# Mutating a minibinder against ethanolamine-phosphate cytidylyltransferase

The starting design was an 85-residue, four-helix minibinder set against ethanolamine-phosphate cytidylyltransferase from Bilateria. All structures and binding changes here came from a computational model judging predicted interfaces, and none was measured.

Target sequence: MATTQTIIEFAEGRAPRPTDKIVYVCGAFDLFHIGHLSFLEEAAKLGDYLIVGILNDQIINEYKGSNHPIMSLHERVLSVLAYKPVNEVVIGAPYCVSDDIIDRFNISVVCQGSRVPHHDKSGNDPFEAPKRRGIYCEVDSGSDMTTEKIIERIIEHR

Starting design: SSSLFEELKSMSPDELSEAARESYEELLREAGVDEEEIKKLRAARRVHMKDVAEKFLAKIEKKPDSEFTRSFKKFLRRRLKRLSQ

A model of the two together, with the target as the first chain:
Amino acid sequence: MATTQTIIEFAEGRAPRPTDKIVYVCGAFDLFHIGHLSFLEEAAKLGDYLIVGILNDQIINEYKGSNHPIMSLHERVLSVLAYKPVNEVVIGAPYCVSDDIIDRFNISVVCQGSRVPHHDKSGNDPFEAPKRRGIYCEVDSGSDMTTEKIIERIIEHR
Amino acid sequence: SSSLFEELKSMSPDELSEAARESYEELLREAGVDEEEIKKLRAARRVHMKDVAEKFLAKIEKKPDSEFTRSFKKFLRRRLKRLSQ
Repeated sequence: MATTQTIIEFAEGRAPRPTDKIVYVCGAFDLFHIGHLSFLEEAAKLGDYLIVGILNDQIINEYKGSNHPIMSLHERVLSVLAYKPVNEVVIGAPYCVSDDIIDRFNISVVCQGSRVPHHDKSGNDPFEAPKRRGIYCEVDSGSDMTTEKIIERIIEHR
Repeated sequence: SSSLFEELKSMSPDELSEAARESYEELLREAGVDEEEIKKLRAARRVHMKDVAEKFLAKIEKKPDSEFTRSFKKFLRRRLKRLSQ
């Protein structure tokens, strides 16, 4: 049972209605910053209900290496939920947006959360399913801010 | 680099949260946001964060007990205590 992922859903406010156009984004959202805010704001405009998948610490570390993530899953979840456009989070979201995830959450649009992601561990496109279904979208946040830049700023101020 | 990350990992969750907030506010200053607006945003976010944490805790308290739910409840209770101070 070494790789079982736990997926927990939490809606800050109302549940999705059957007529809602559901937008899904997924990412680390580490050291929640202006780039994340701008992206989520633009993604929210694409529908009626925004679900944010939040990767657990192990997945982030496997793909980013070093000591990523800086903030615990708990902190990252709370930071994202506290941002008004976010309706629901999926805690422990898988790296790939599979057909199962799309069907389970009745997703209408999948947006890329940051830079074009690296391949999954098998070399496959993590957005293959949304692209194949014609529901994949890329959104320009308008910000160059990165978690690495925030880390540098924190260190400089100590 | 790995040495920078080790330094950050020695910080408490509260220290990290405060450092992240300070970095965000500095970016706002660089973008020309005045200090009164920054204070207003900080206060509004604190109020909203408390509301969200309270709602999340209430919902997770109704879920079956597990290691995962226990860790989140513990985190939320600690965070609410800090936000109320």

The binder's first two helices lay across the target's Ile70, Ile151, Ile154 and Ile155, with the second reaching Ile34 and Arg153. The third and fourth covered a largely hydrophobic surface including the target's Phe10, Val77, Leu78, Leu81 and Ile91, flanked by salt bridges to its Glu12 and Glu75.

Each round mutated the parent, meaning the best design so far. Mutated positions always belong to the binder.

## Round 1: glycine in place of Leu4, leucine in place of Phe72

With these two mutations, the binder was predicted to grip the target about the same, and the parent was kept. Gly4 only grazed the target's Ile155, where leucine had packed. Leu72 held the target's His74 but lost Val77 and Ile91, while the binder's Phe68 gained contact with His74.

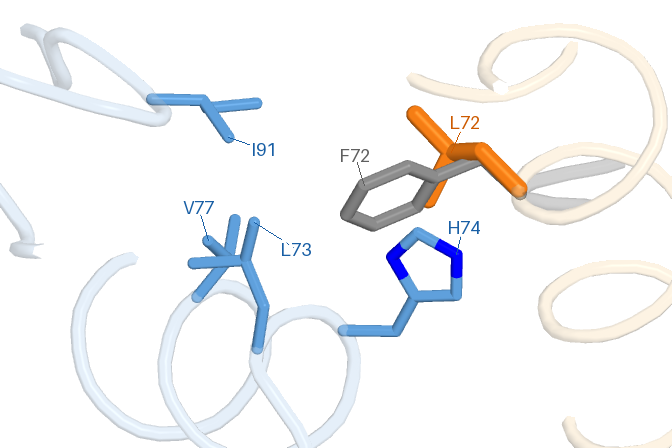
Leucine in place of Phe72 near the target's His74, Val77 and Ile91, with the old side chain gray, the new one orange and target residues blue. Here and below, any dashes link polar atoms that lie close in one sampled model; only those that persist from model to model count as bonds in the text.

## Round 2: tyrosine in place of Phe72

Tyrosine here was likely a setback for predicted binding and was dropped. It too kept only the target's His74, losing Val77 and Ile91. Since leucine had shed the same contacts without evident cost, the trouble may have been a polar hydroxyl in hydrophobic surroundings.

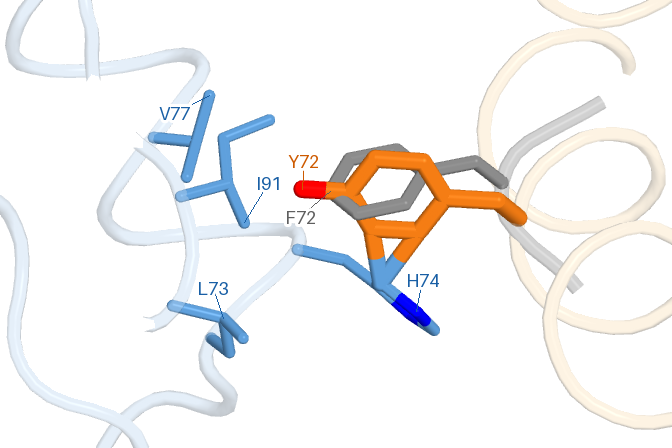
Tyrosine in place of Phe72, with the target's His74, Val77 and Ile91.

## Round 3: asparagine in place of Ala20

The predicted consequence of this mutation was strengthened binding, and the design became the parent. In the second helix, alanine had scarcely reached the target's Leu31 and Ile154. Asparagine rested against Leu31 and hydrogen-bonded to the backbone of the target's Phe32, probably supplying a polar partner that a methyl group could not.

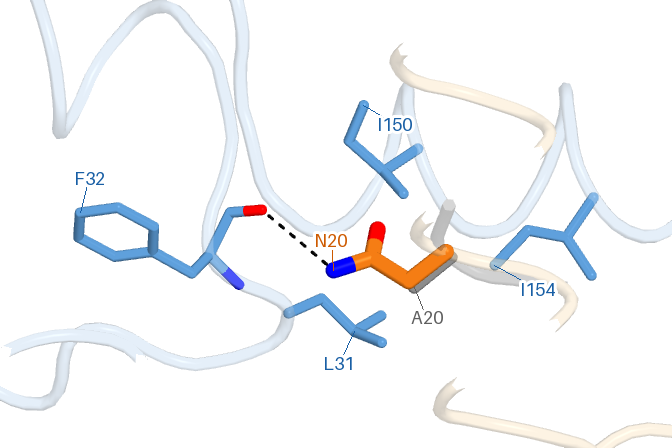
Asparagine in place of Ala20, with the target's Leu31 and Phe32.

## Round 4: glutamate in place of His48, phenylalanine in place of Ala53

With this third-helix pair, the modelled grip was far worse, and both were discarded. Histidine had lain against the target's Ala82 and Lys84 and hydrogen-bonded to the Ala82 backbone, whereas glutamate hardly met either. Phe53 reached the target's Leu78, but the binder's Met49 lost that contact and its Phe72 lost Ile91. Crowding, the missing bond, or both may have been responsible.

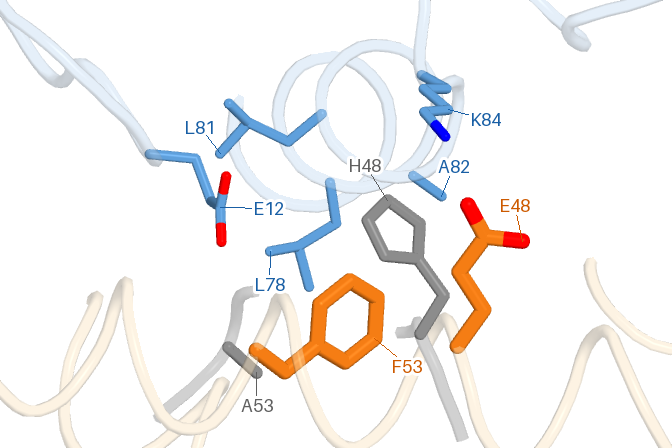
Glutamate in place of His48 and phenylalanine in place of Ala53, with the target's Leu78, Ala82 and Lys84.

## Round 5: asparagine in place of Tyr24

Asparagine here was likely an improvement in predicted binding and was carried forward. Tyrosine had leaned on the target's Leu37. The smaller amide instead met the target's His33 and formed another hydrogen bond to the Phe32 backbone, while the binder's Arg45 gained one to the target's Ser79 backbone. This loop seemed to suit short polar groups.

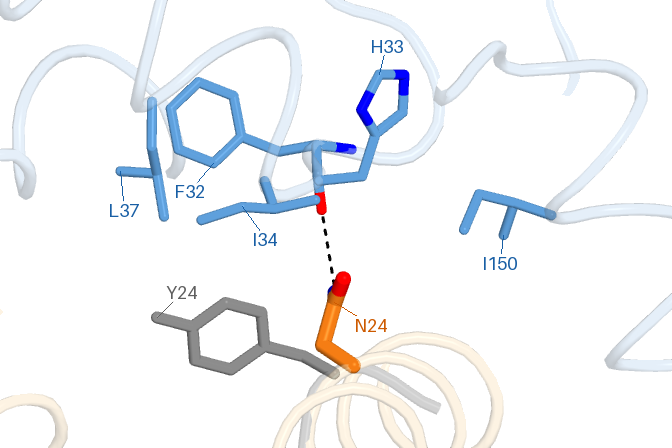
Asparagine in place of Tyr24, with the target's Phe32, His33 and Leu37.

## Round 6: aspartate in place of Glu26

The computed consequence was preserved binding, so the parent stood. Both acids only brushed the target's Arg153 and His157, leaving little for a shorter side chain to lose.

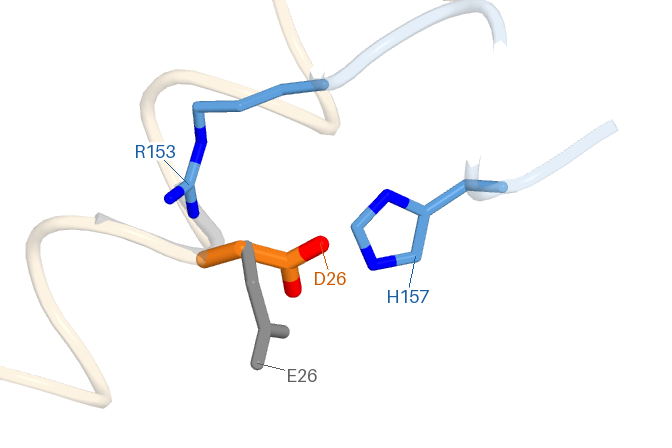
Aspartate in place of Glu26, with the target's Arg153 and His157.

## Round 7: lysine in place of Glu7, leucine in place of Glu30

With both glutamates replaced, the binder was predicted to grip less well, and neither mutation was kept. Lys7 still touched the target's Ile155 but lost the salt bridge to Arg158, and Leu30 lost the one to Arg153. Removing acids beside these arginines plausibly hurt, though the two effects were not separated.

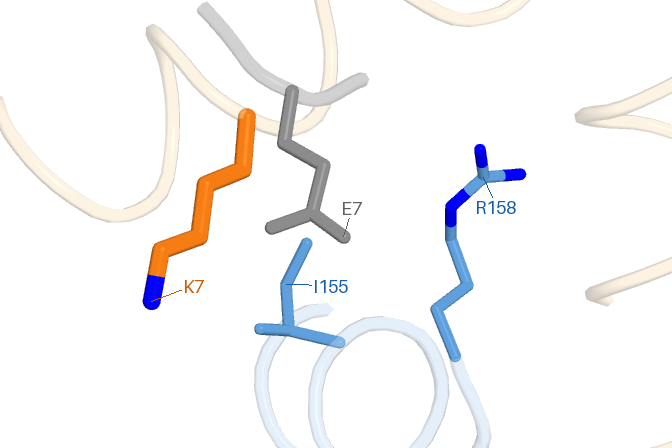
Lysine in place of Glu7, with the target's Ile155 and Arg158.

## Round 8: valine in place of Leu4

Valine was likely a wash for predicted binding and was not adopted. It only skimmed the target's Ile151 and Ile155, suggesting that leucine's packing on Ile155 contributed little.

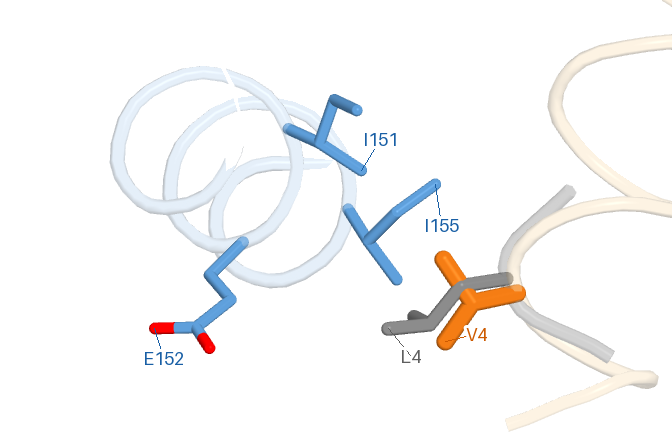
Valine in place of Leu4, with the target's Ile151 and Ile155.

## Round 9: methionine in place of Phe75

The modelled consequence was weakened binding, and the parent stayed. Methionine met the same target residues as the ring had: His74, Glu75 and Leu78. Despite some new packing nearby, the binder's Ser71 and Arg45 lost their hydrogen bonds to the target's His74 and Ser79. The rigid ring may have seated the fourth helix better.

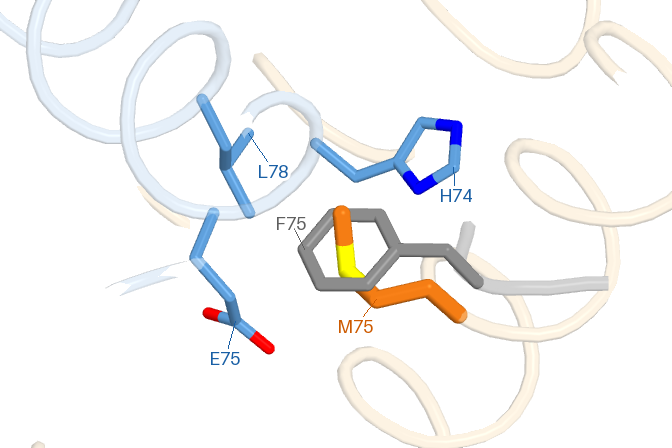
Methionine in place of Phe75, with the target's His74, Glu75 and Leu78.

## Round 10: glutamine in place of Leu4

With glutamine here, the predicted grip was about the same, and leucine stayed. Glutamine also lay against the target's Ile155, so this position near the binder's tip apparently tolerated polarity.

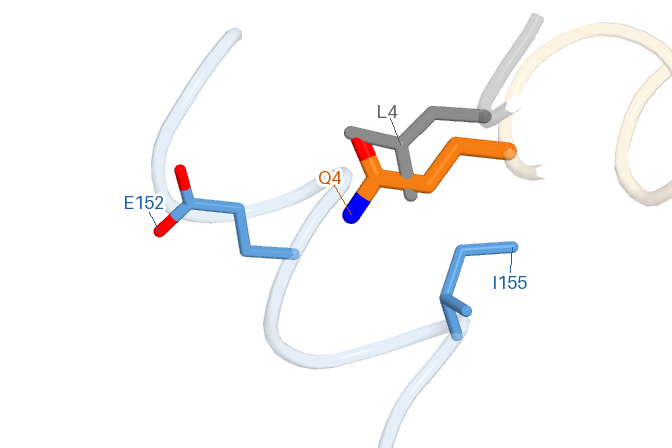
Glutamine in place of Leu4, with the target's Glu152 and Ile155.

## Round 11: methionine in place of Asn20

Methionine was likely a setback in modelled binding and was rejected. It kept the target's Leu31 and added Ile150 and Ile154, but could not hydrogen-bond to Phe32 as the amide had. The binder's Asn24 and Arg45 also lost their bonds to the target's backbone. Extra hydrophobic contact apparently could not replace this polar network.

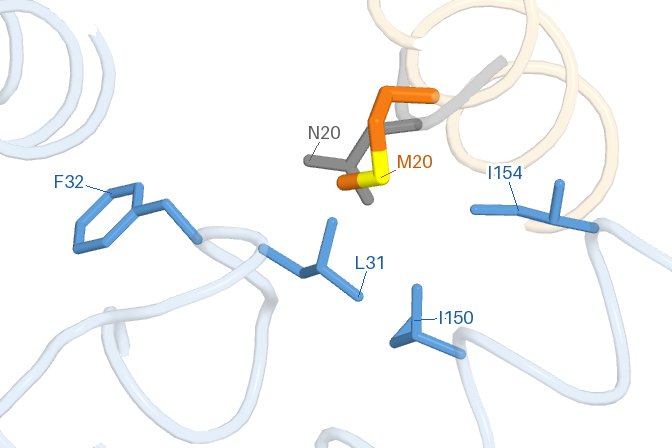
Methionine in place of Asn20, with the target's Leu31, Phe32, Ile150 and Ile154.

## Round 12: alanine in place of Leu8

The predicted consequence was preserved binding, leaving the parent unchanged. Alanine kept the target's Ile70 but lost Ile151 and Ile155. New contacts from the binder's Leu4 and Phe5, to the target's Glu152 and Glu148 respectively, may have compensated.

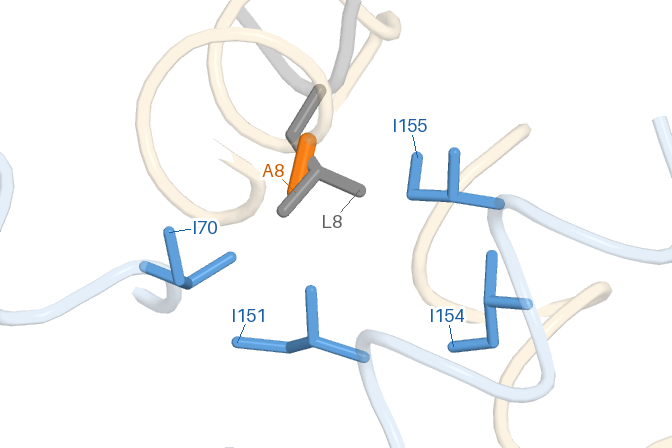
Alanine in place of Leu8, with the target's Ile70, Ile151 and Ile155.

## Round 13: valine in place of Leu27, tryptophan in place of Phe72

With these mutations, the binder was predicted to grip better, and it became the parent. Val27 kept the target's Met145 and Arg153 and added Ile34. Nearby, the binder's Asn24 gained a hydrogen bond to the Ile34 backbone, and its Ser23 met Ile150 and Arg153. Trp72 retained the target's His74, Val77 and Ile91, although the binder's Phe56 lost Val77 and its Phe68 lost Ile91. Either mutation, or both, could have produced the gain.

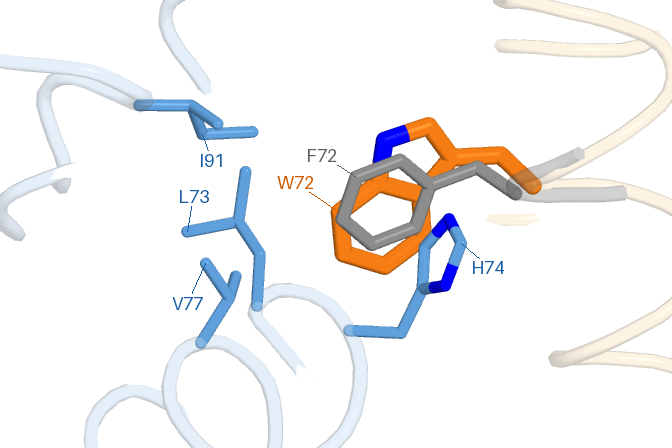
Tryptophan in place of Phe72, with the target's His74, Val77 and Ile91.

## Round 14: isoleucine in place of Ser23, asparagine in place of Lys55

This pair was likely a wash for computed binding and was not kept. Ile23 added the target's Ile154 and His157 to serine's contacts, while Asn55 turned a salt bridge with the target's Glu12 into a hydrogen bond. The extra packing brought no evident net benefit.

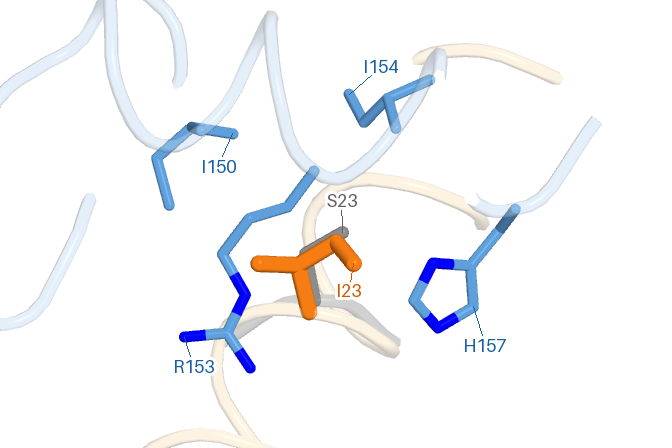
Isoleucine in place of Ser23, with the target's Ile150, Arg153, Ile154 and His157.

## Round 15: leucine in place of Ile60

The modelled consequence was preserved binding, and the parent remained. Isoleucine had only grazed the target's Ile8 and leucine made no lasting contact, as befits a peripheral position.

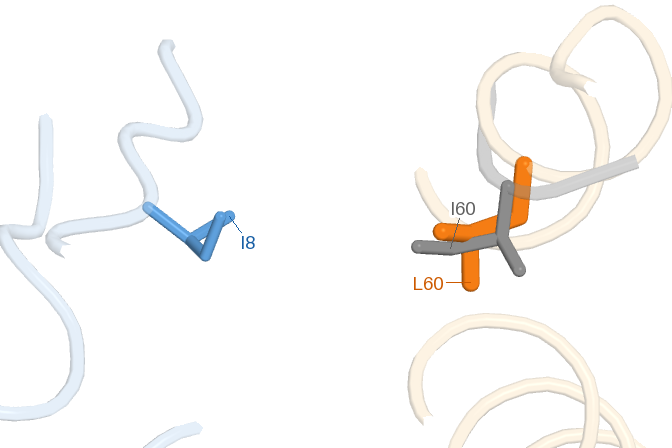
Leucine in place of Ile60, with the target's Ile8.

## Round 16: aspartate in place of Glu30, valine in place of Ile60

With both side chains shortened, the predicted grip was about the same, and neither was adopted. Asp30 kept the salt bridge to the target's Arg153, suggesting that charge mattered more than length. Val60 gave up only the faint contact with the target's Ile8.

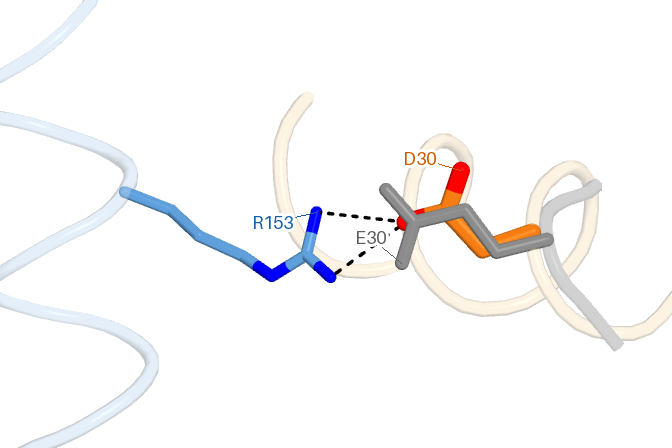
Aspartate in place of Glu30, with the target's Arg153.

## Round 17: arginine in place of Leu28, asparagine in place of Lys55

These mutations were likely a wash for predicted binding, so the parent stood. Arg28, like leucine, hardly reached the target's Ile34. Asn55 again hydrogen-bonded to the target's Glu12 while the binder's Lys59 gained a bond to the Ala11 backbone, perhaps offsetting the lost salt bridge.

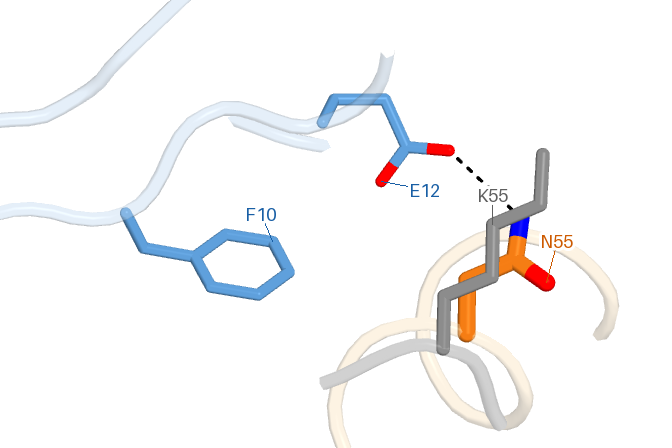
Asparagine in place of Lys55, with the target's Phe10 and Glu12.

## Round 18: proline in place of Leu4

The computed consequence was preserved binding, and proline was not kept. It loosened the contact with the target's Ile155, but probably sat close enough to the start of the helix to avoid disrupting it.

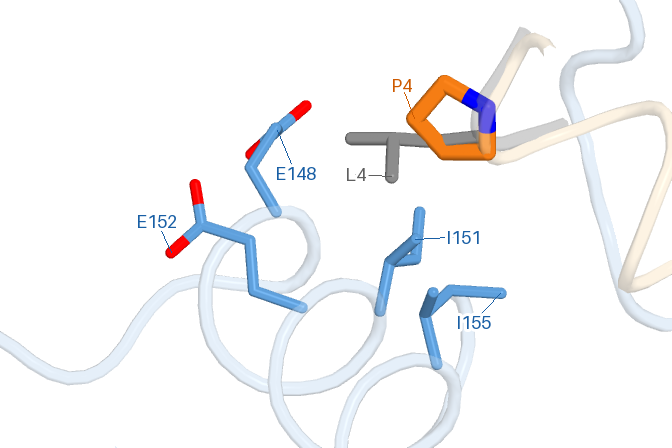
Proline in place of Leu4, with the target's Ile151, Glu152 and Ile155.

## The final design

The best design came from round 13 and carried Asn20, Asn24, Val27 and Trp72. It was predicted to bind far better than the start, with a confidently modelled interface.

Final sequence: SSSLFEELKSMSPDELSEANRESNEEVLREAGVDEEEIKKLRAARRVHMKDVAEKFLAKIEKKPDSEFTRSWKKFLRRRLKRLSQ

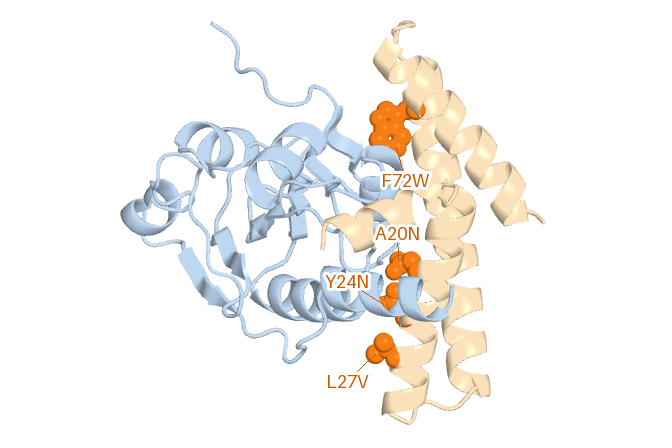
The final complex, with the target pale blue, the binder pale orange and side chains differing from the start as orange spheres.

## What this target wants from a binder

The predictions favored short amides at binder positions 20 and 24, hydrogen-bonded to the target's backbone at Phe32 and Ile34. They also favored phenylalanine over methionine at 75, against the target's His74 and Leu78. Valine at 27 and tryptophan at 72 helped as a pair. Acids at 7 and 30 looked worth keeping near the target's Arg158 and Arg153, with either acid serving at 30.

The binder's Phe5, Leu16, Met49, Val52 and Phe56 supplied hydrophobic packing but were never mutated. Positions 4, 8, 23, 26, 28, 55 and 60 tolerated the substitutions tried. The predictions argued against methionine at 20, tyrosine at 72, removing both acids at 7 and 30, and above all combining glutamate at 48 with phenylalanine at 53.